An asparagine at the end of a helix offers a binder two ways to hydrogen bond, through its side chain and through its backbone. It sits among helices and short strands in our target, the gntR-type helix-turn-helix domain of BphR from Paraburkholderia xenovorans.

Target sequence: RSLIEATFQRLRADIVEGRLAAGSRLAIEDLKSRYEVSGGTVREALSLLVANNLVQTQAQRGFHVTPM

Starting antibody Fv: VH: EVQLVESGGGLVQPGGSLRLSCAASGFSVRFHPIHWVRQAPGKGLEWVASINAFRGTTSYADSVKGRFTISADTSKNTAYLQMNSLRAEDTAVYYCARLELFFESLSMWLLYWGQGTLVTVSS VL: DIQMTQSPSSLSASVGDRVTITCRASQSIGDNLAWYQQKPGKAPKLLIYSASYLLSGVPSRFSGSRSGTDFTLTISSLQPEDFATYYCQQLDLILNTATFGQGTKVEIK

Predicted structure:
């Protein structure tokens, strides 16, 4: 129910359905605009995505949708 | 505020069973993996098991495979560790813990820990 | 399987001493290592993550470094509150598994 969980589910849906392409970079500012939520909400949603292997991180390269 | 509270520890005979609980608040166990880590008296930390309820996946240390089962009840926001066929070497304080994402390193690590619950396996 | 070999198992030191603890991974893990401090009767506390990043609120006398598969935790000037047991840990985020070193007990001389 939380805004964080809702944002996570919207991001997950966009990833699974290909609207956010596998391997593509996710920038926090773009996600804030796309989902109309605060940076804090985006950061928490990204944390859930990383914990669930839908998004991967690389040092100094940021967040990327998990490759196929 | 993120909190984890373990309960259910106690004295049990070898071969017996015990179920530990990890009650979470400030986050949902549905979306955050839960880890169990134990520490035998005077010994080091040993990772035991983890559950990712969202993905429906579990992992276990070789020392407990086949005897321990980790589960979650998302309606109670609680993870469980069912311990069967207990042995003296299972005597330990059992902690549950949760990961946090650190943005400076873009990595996840166990940041939040409960207080621990003592399991004693003895005749 | 990745094994973490921590040394020494224990050491005695005086307040003000420079203390060095090492942890060796059985294979390359990059910077995928954290250091924890634990005092008796308490849960472990994260000190350093990703080999060298200091958790907010941890004193700057603590530092971590890596050379290949060798990881070092250094306390530049030991304080009374630093007498504790220290553990290194690696975590596999894909498998959701973790491995701890056996620990290093830092005792007062």
């Amino acid at each position: 129910r939380s805004l964080i969980e809702a944002t996570f589910q919207r991001l997950r849906a966009d990833i699974v359905e290909g609207r956010l392409a596998a391997g593509s970079r996710l920038a926090i500012e773009d996600l804030k605009s796309r989902y109309e939520v605060s940076g804090g909400t985006v950061r928490e949603a990204l944390s859930l995505l990383v914990a669930n292997n839908l998004v991967q991180t690389q040092a100094q390269r940021g967040f990327h949708v998990t490759p196929m | 505020e993120v909190q984890l509270v373990e309960s259910g520890g106690g004295l049990v005979q070898p071969g017996g069973s015990l179920r530990l609980s990890c009650a979470a608040s400030g986050f949902s166990v549905r979306f955050h993996p839960i880890h169990w880590v134990r520490q035998a008296p005077g010994k080091g930390l040993e990772w035991v098991a983890s559950i990712n309820a969202f993905r429906g996946t579990t992992s276990y240390a070789d020392s407990v495979k086949g005897r321990f089962t980790i589960s979650a009840d998302t309606s109670k926001n609680t993870a469980y560790l069912q311990m069967n066929s207990l042995r003296a070497e299972d005597t330990a304080v059992y902690y549950c813990a949760r990961l946090e994402l650190f943005f400076e390193s873009l990595s996840m690590w166990l940041l939040y820990w409960g207080q621990g619950t003592l399991v004693t396996v003895s005749s | 399987d990745i094994q973490m070999t921590q040394s020494p198992s224990s050491l005695s030191a005086s307040v003000g001493d420079r203390v060095t603890i090492t942890c060796r991974a059985s294979q390359s893990i990059g910077d995928n290592l954290a250091w924890y401090q634990q005092k008796p009767g308490k849960a472990p506390k994260l000190l350093i993550y990703s080999a060298s990043y200091l958790l907010s609120g941890v004193p700057s006398r603590f530092s971590g470094s890596r050379s290949g598969t060798d990881f070092t935790l250094t306390i530049s000037s030991l304080q009374p509150e630093d007498f504790a047991t220290y553990y290194c840990q690696q975590l596999d985020l894909i498998l959701n598994t973790a491995t701890f070193g056996q620990g290093t007990k830092v005792e007062i001389k």

That asparagine is target N52. HC and LC mark the antibody's heavy and light chains, each numbered sequentially. Every structure and binding effect here is inferred by computation, not observed.

Problem: In the HC, P33 rests on target A51, N52 hydrogen bonds to target N52, and L101 lies against target S47 and F63. What follows from P to I at position 33, N to V at position 52 and L to A at position 101 together?

Solution: The modelled interaction gets much weaker. No reliable pose emerges, and the three effects cannot be separated.

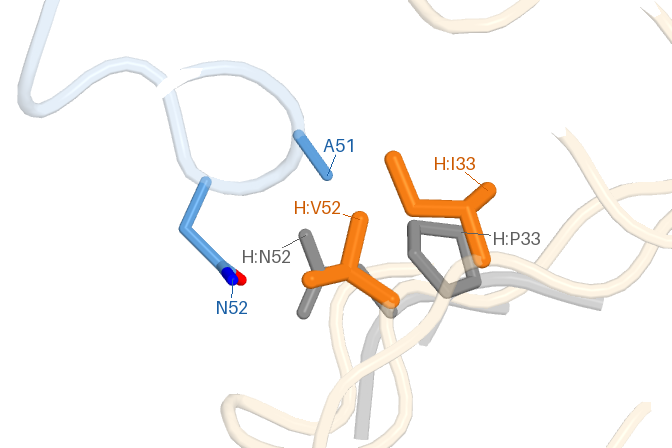
HC N to V at position 52 and P to I at position 33, overlaid on the earlier pose by target A51 and N52, with old side chains gray, new ones orange and the target blue. Each close-up shows one of several predicted models, with close polar atoms joined by dashes; only those that persist from model to model count as bonds in the text.

Problem: HC F31 sits against target E5, F8 and L48, its backbone bonded to target N52. What about F to R at position 31?

Solution: This design is expected to be a far weaker binder, and its placement is uncertain. Arginine could pair with target E5, but probably cannot replace a ring against the two hydrophobic residues.

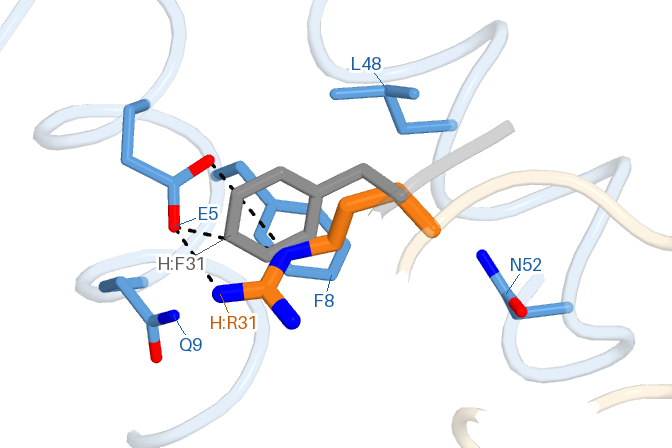
HC F to R at position 31, with target E5, F8, Q9, L48 and N52.

Problem: What does HC P to S at position 33 do alone, where proline meets target A51?

Solution: The modelled interaction weakens sharply, leaving no dependable pose. Proline restricts the backbone and may hold CDR-H1 in shape.

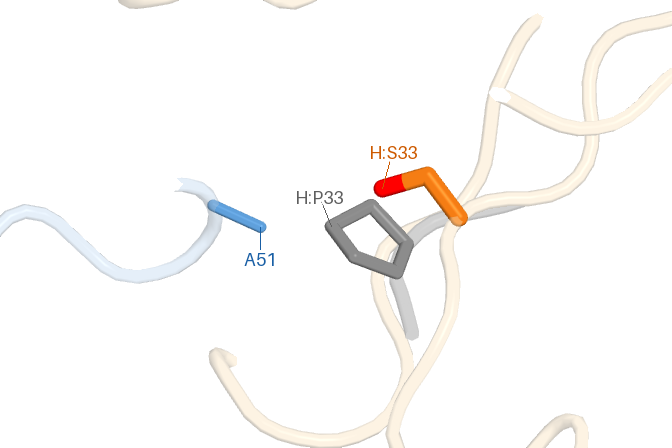
HC P to S at position 33, with target A51.

Problem: HC L106 covers target T57, G62 and F63, with a backbone hydrogen bond to that threonine. How does L to I at position 106 fare?

Solution: We expect a much weaker binder. The model cannot place it confidently; branching next to the backbone may disturb the bond's geometry.

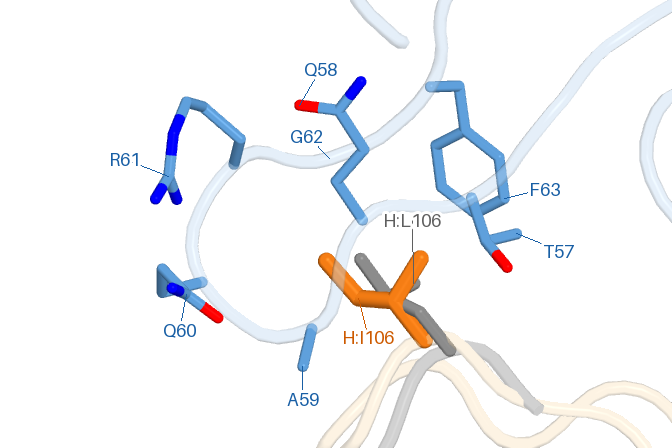
HC L to I at position 106, with target T57 through F63.

Problem: Against the same three target residues, what about HC L to Y at position 106?

Solution: The modelled interaction is about unchanged. Tyrosine keeps leucine's contacts and reaches target A59, while HC N52 and R55 gain contacts elsewhere. There seems to be room for a ring, but no benefit, so the starting sequence remains the working design.

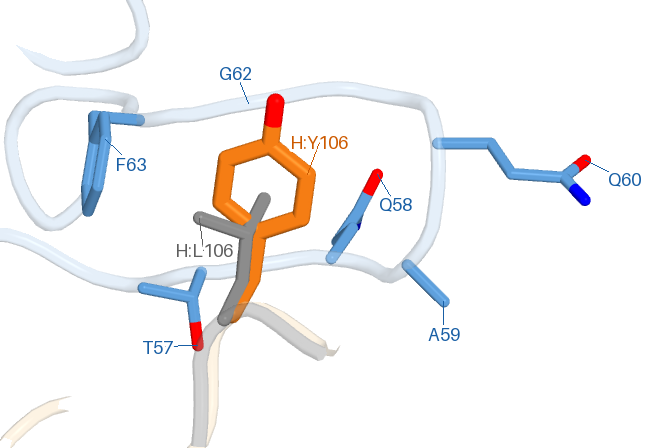
HC L to Y at position 106, with target T57, A59, G62 and F63.

Problem: HC L101 leans on target S47 and F63. What happens with L to Y at position 101?

Solution: A far weaker binder is expected, with no trustworthy pose. The ring may be too bulky to fit beside the target helix.

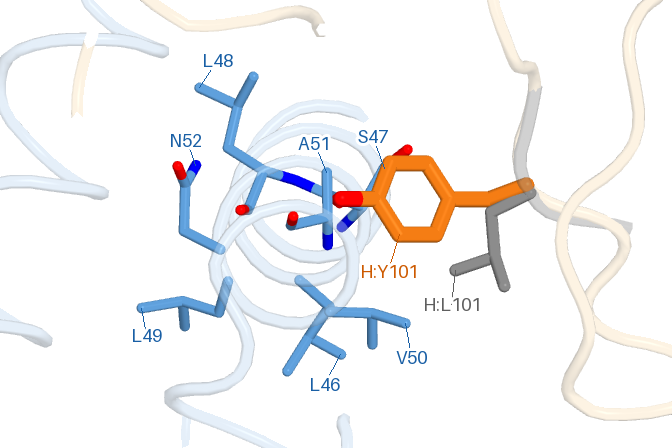
HC L to Y at position 101, overlaid on the earlier pose by target L46 through N52.

Problem: HC S28 grazes target E5, HC F31 covers target E5, F8 and L48, and LC L93 just reaches target V50. What if we combine HC S to N at position 28, HC F to Y at position 31 and LC L to R at position 93?

Solution: The modelled interaction gets stronger, and all three enter the working design. HC N28 remains peripheral. HC Y31 keeps the ring contacts and hydrogen bonds to target Q9, while LC R93 bonds to the backbone of target V50 and A51. Elsewhere, HC N52 bonds to that alanine's backbone and HC L101 reaches target V50. The new bonds plausibly help, though this design cannot assign individual credit.

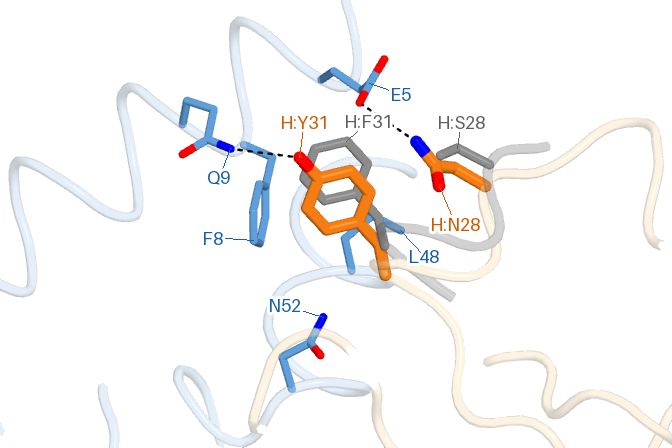
HC F to Y at position 31 and S to N at position 28, with target E5, F8, Q9, L48 and N52.

Problem: HC P33 now only brushes target A51. What comes of P to T at position 33?

Solution: The design is expected to be a much weaker binder. Threonine touches just as lightly, but LC R93 loses its bond to target A51. As with serine, altered loop shape is a plausible cause.

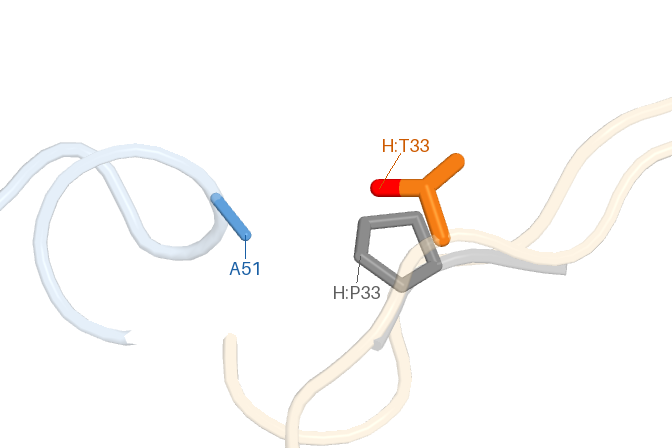
HC P to T at position 33, with target A51.

Problem: HC F103 lies against target R43 and F63. What should we make of F to I at position 103?

Solution: The modelled interaction becomes far weaker, and no convincing pose is found. An aromatic face can stack with both arginine and phenylalanine, which isoleucine probably cannot imitate.

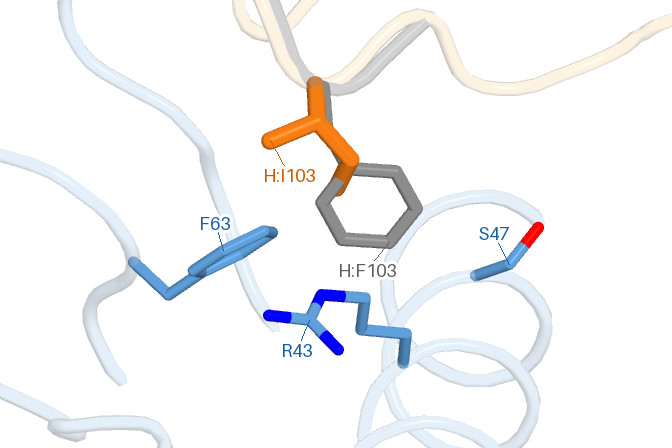
HC F to I at position 103, with target R43, S47 and F63.

Problem: HC H32 contacts target L48. Where does H to Q at position 32 take us?

Solution: It gives what is expected to be a stronger binder, and joins the working design. Glutamine touches the same leucine, so the contacts leave the gain unexplained.

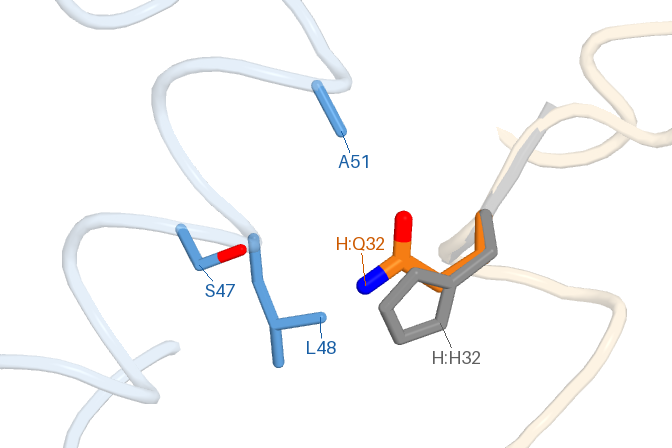
HC H to Q at position 32, with target S47, L48 and A51.

Problem: Returning to the ring against target R43 and F63, what about HC F to L at position 103?

Solution: The modelled interaction gets much weaker. Leucine keeps both partners, but HC L101 loses target V50, and HC E100 comes near the like charge of target E44. Both aliphatic replacements suggest that the ring itself matters.

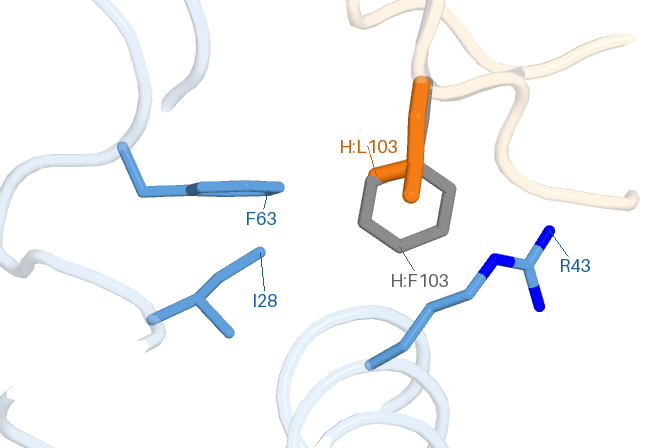
HC F to L at position 103, with target I28, R43 and F63.

Problem: LC Y53, in CDR-L2, has no consistent target contact. What is the effect of Y to L at position 53?

Solution: We expect a weaker binder. Leucine makes no lasting contact either, so the interface offers no direct explanation.

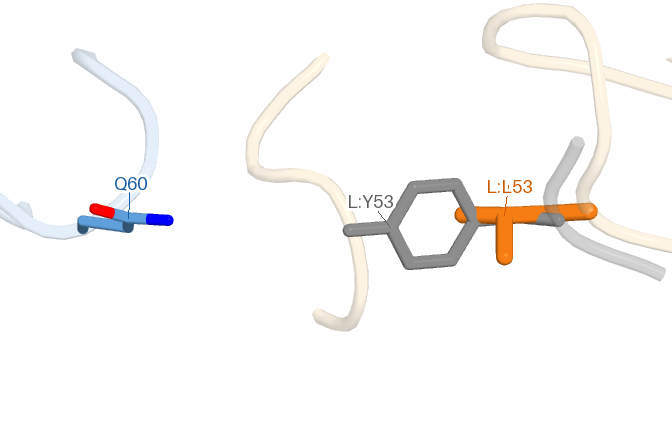
LC Y to L at position 53, with target Q60.

Problem: HC R55 rests on target N52 and hydrogen bonds to its backbone. What does R to N at position 55 bring?

Solution: The modelled interaction weakens. Asparagine, probably too short, makes only glancing contact and loses the bond. HC N52 also loses its bond to target A51.

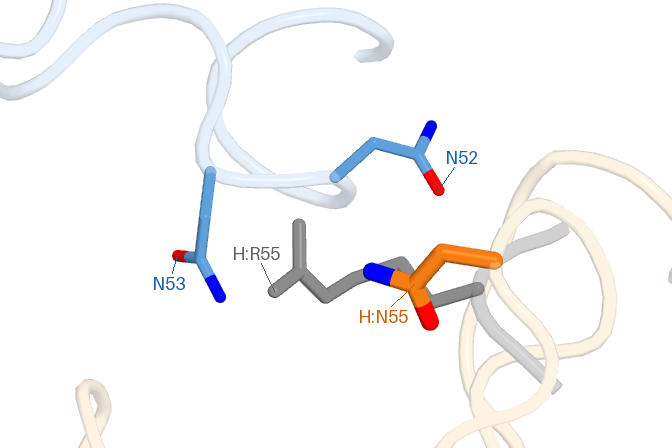
HC R to N at position 55, with target N52 and N53.

Problem: HC L106 still covers target T57, G62 and F63. How about L to F at position 106?

Solution: This is expected to be a weaker binder. The contacts and backbone bond survive, and HC F103 even reaches target I28, so the cause is unclear. The neutral tyrosine result, though from an earlier background, argues against size alone.

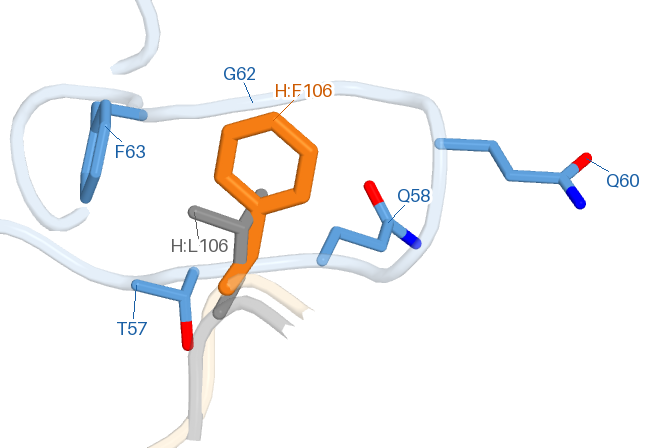
HC L to F at position 106, with target T57, Q58, Q60, G62 and F63.

Problem: HC N52 hydrogen bonds to target N52 and the backbone of target A51. What follows from HC N to T at position 52?

Solution: The modelled interaction gets stronger, and the working design takes this substitution. Threonine gives up both bonds and simply nestles against target N52. HC R55 stops packing there, but HC P33 settles onto target A51 and the LC R93 backbone bonds to target N53. The compact side chain may let its neighbors seat better.

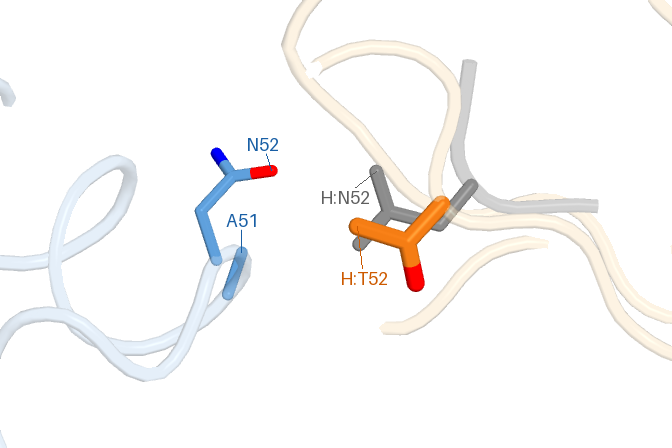
HC N to T at position 52, with target A51 and N52.

Problem: HC L101 touches target S47, V50 and F63. What about L to I at position 101?

Solution: A weaker binder is expected. Isoleucine keeps all three partners, so the difference may lie in finer shape. Like tyrosine, it seems to fit less well than leucine.

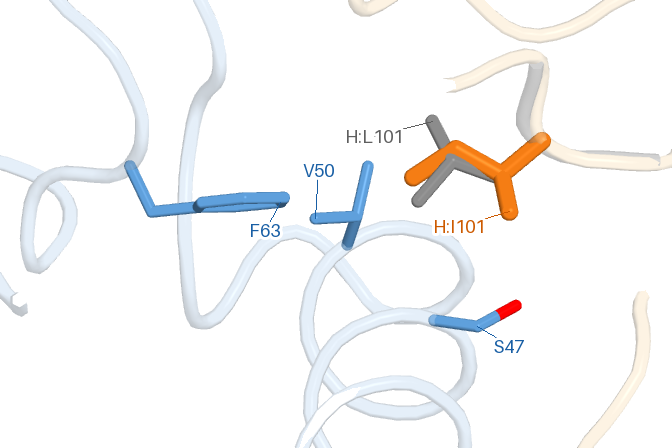
HC L to I at position 101, with target S47, V50 and F63.

Problem: LC R93 bonds to the backbone of target V50 and A51, and through its own backbone to target N53. What does R to S at position 93 do?

Solution: The modelled interaction gets weaker. Serine only skims target N53, and although LC I94 picks up a backbone bond there, the other two bonds vanish. Arginine's reach to carbonyls at the helix end likely matters.

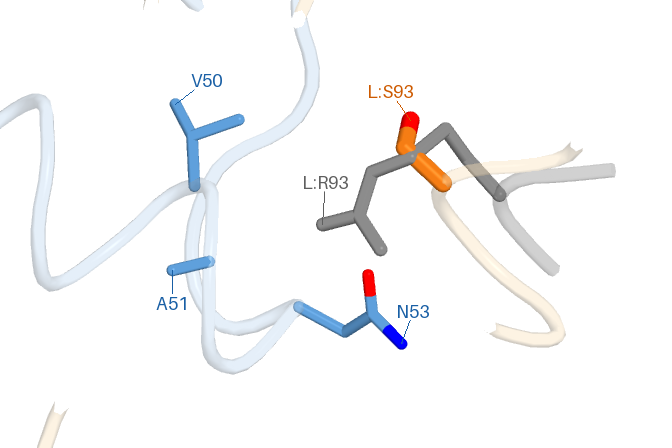
LC R to S at position 93, with target V50, A51 and N53.

The best design overall carries HC N28, Y31, Q32 and T52 with LC R93. It is expected to be a much stronger binder than the start, and its interface is modelled with confidence.

Final sequence: VH: EVQLVESGGGLVQPGGSLRLSCAASGFNVRYQPIHWVRQAPGKGLEWVASITAFRGTTSYADSVKGRFTISADTSKNTAYLQMNSLRAEDTAVYYCARLELFFESLSMWLLYWGQGTLVTVSS VL: DIQMTQSPSSLSASVGDRVTITCRASQSIGDNLAWYQQKPGKAPKLLIYSASYLLSGVPSRFSGSRSGTDFTLTISSLQPEDFATYYCQQLDRILNTATFGQGTKVEIK

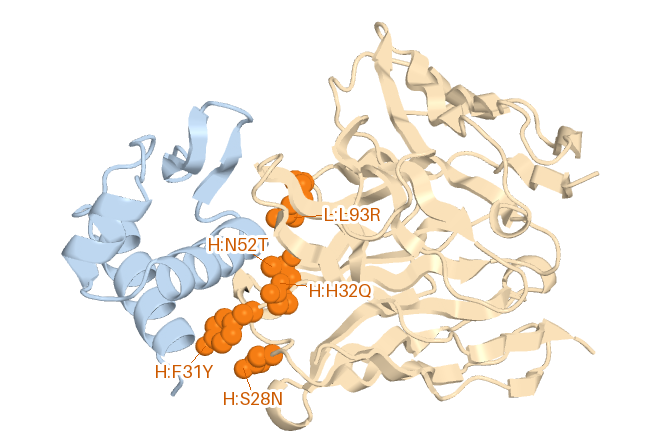
The final complex, with the target pale blue, the binder pale orange and substituted side chains as orange spheres.

What does this target want? The predictions favor aromatic rings at HC 31, against target F8 and L48, and at HC 103, against target R43 and F63. They favor leucine at HC 101 and 106 around target F63, proline at HC 33, glutamine at HC 32 and compact threonine at HC 52. Arginines at HC 55 and LC 93 supply hydrogen bonds to the target backbone from V50 to N52. HC F54 and M108 also line the interface, but remain untested.

The predictions argue against arginine at HC 31, aliphatic residues at HC 103, isoleucine for either leucine, tyrosine at HC 101, phenylalanine at HC 106, and shortening either arginine. Even HC P33 and LC Y53, which touch little or nothing, appear worth keeping.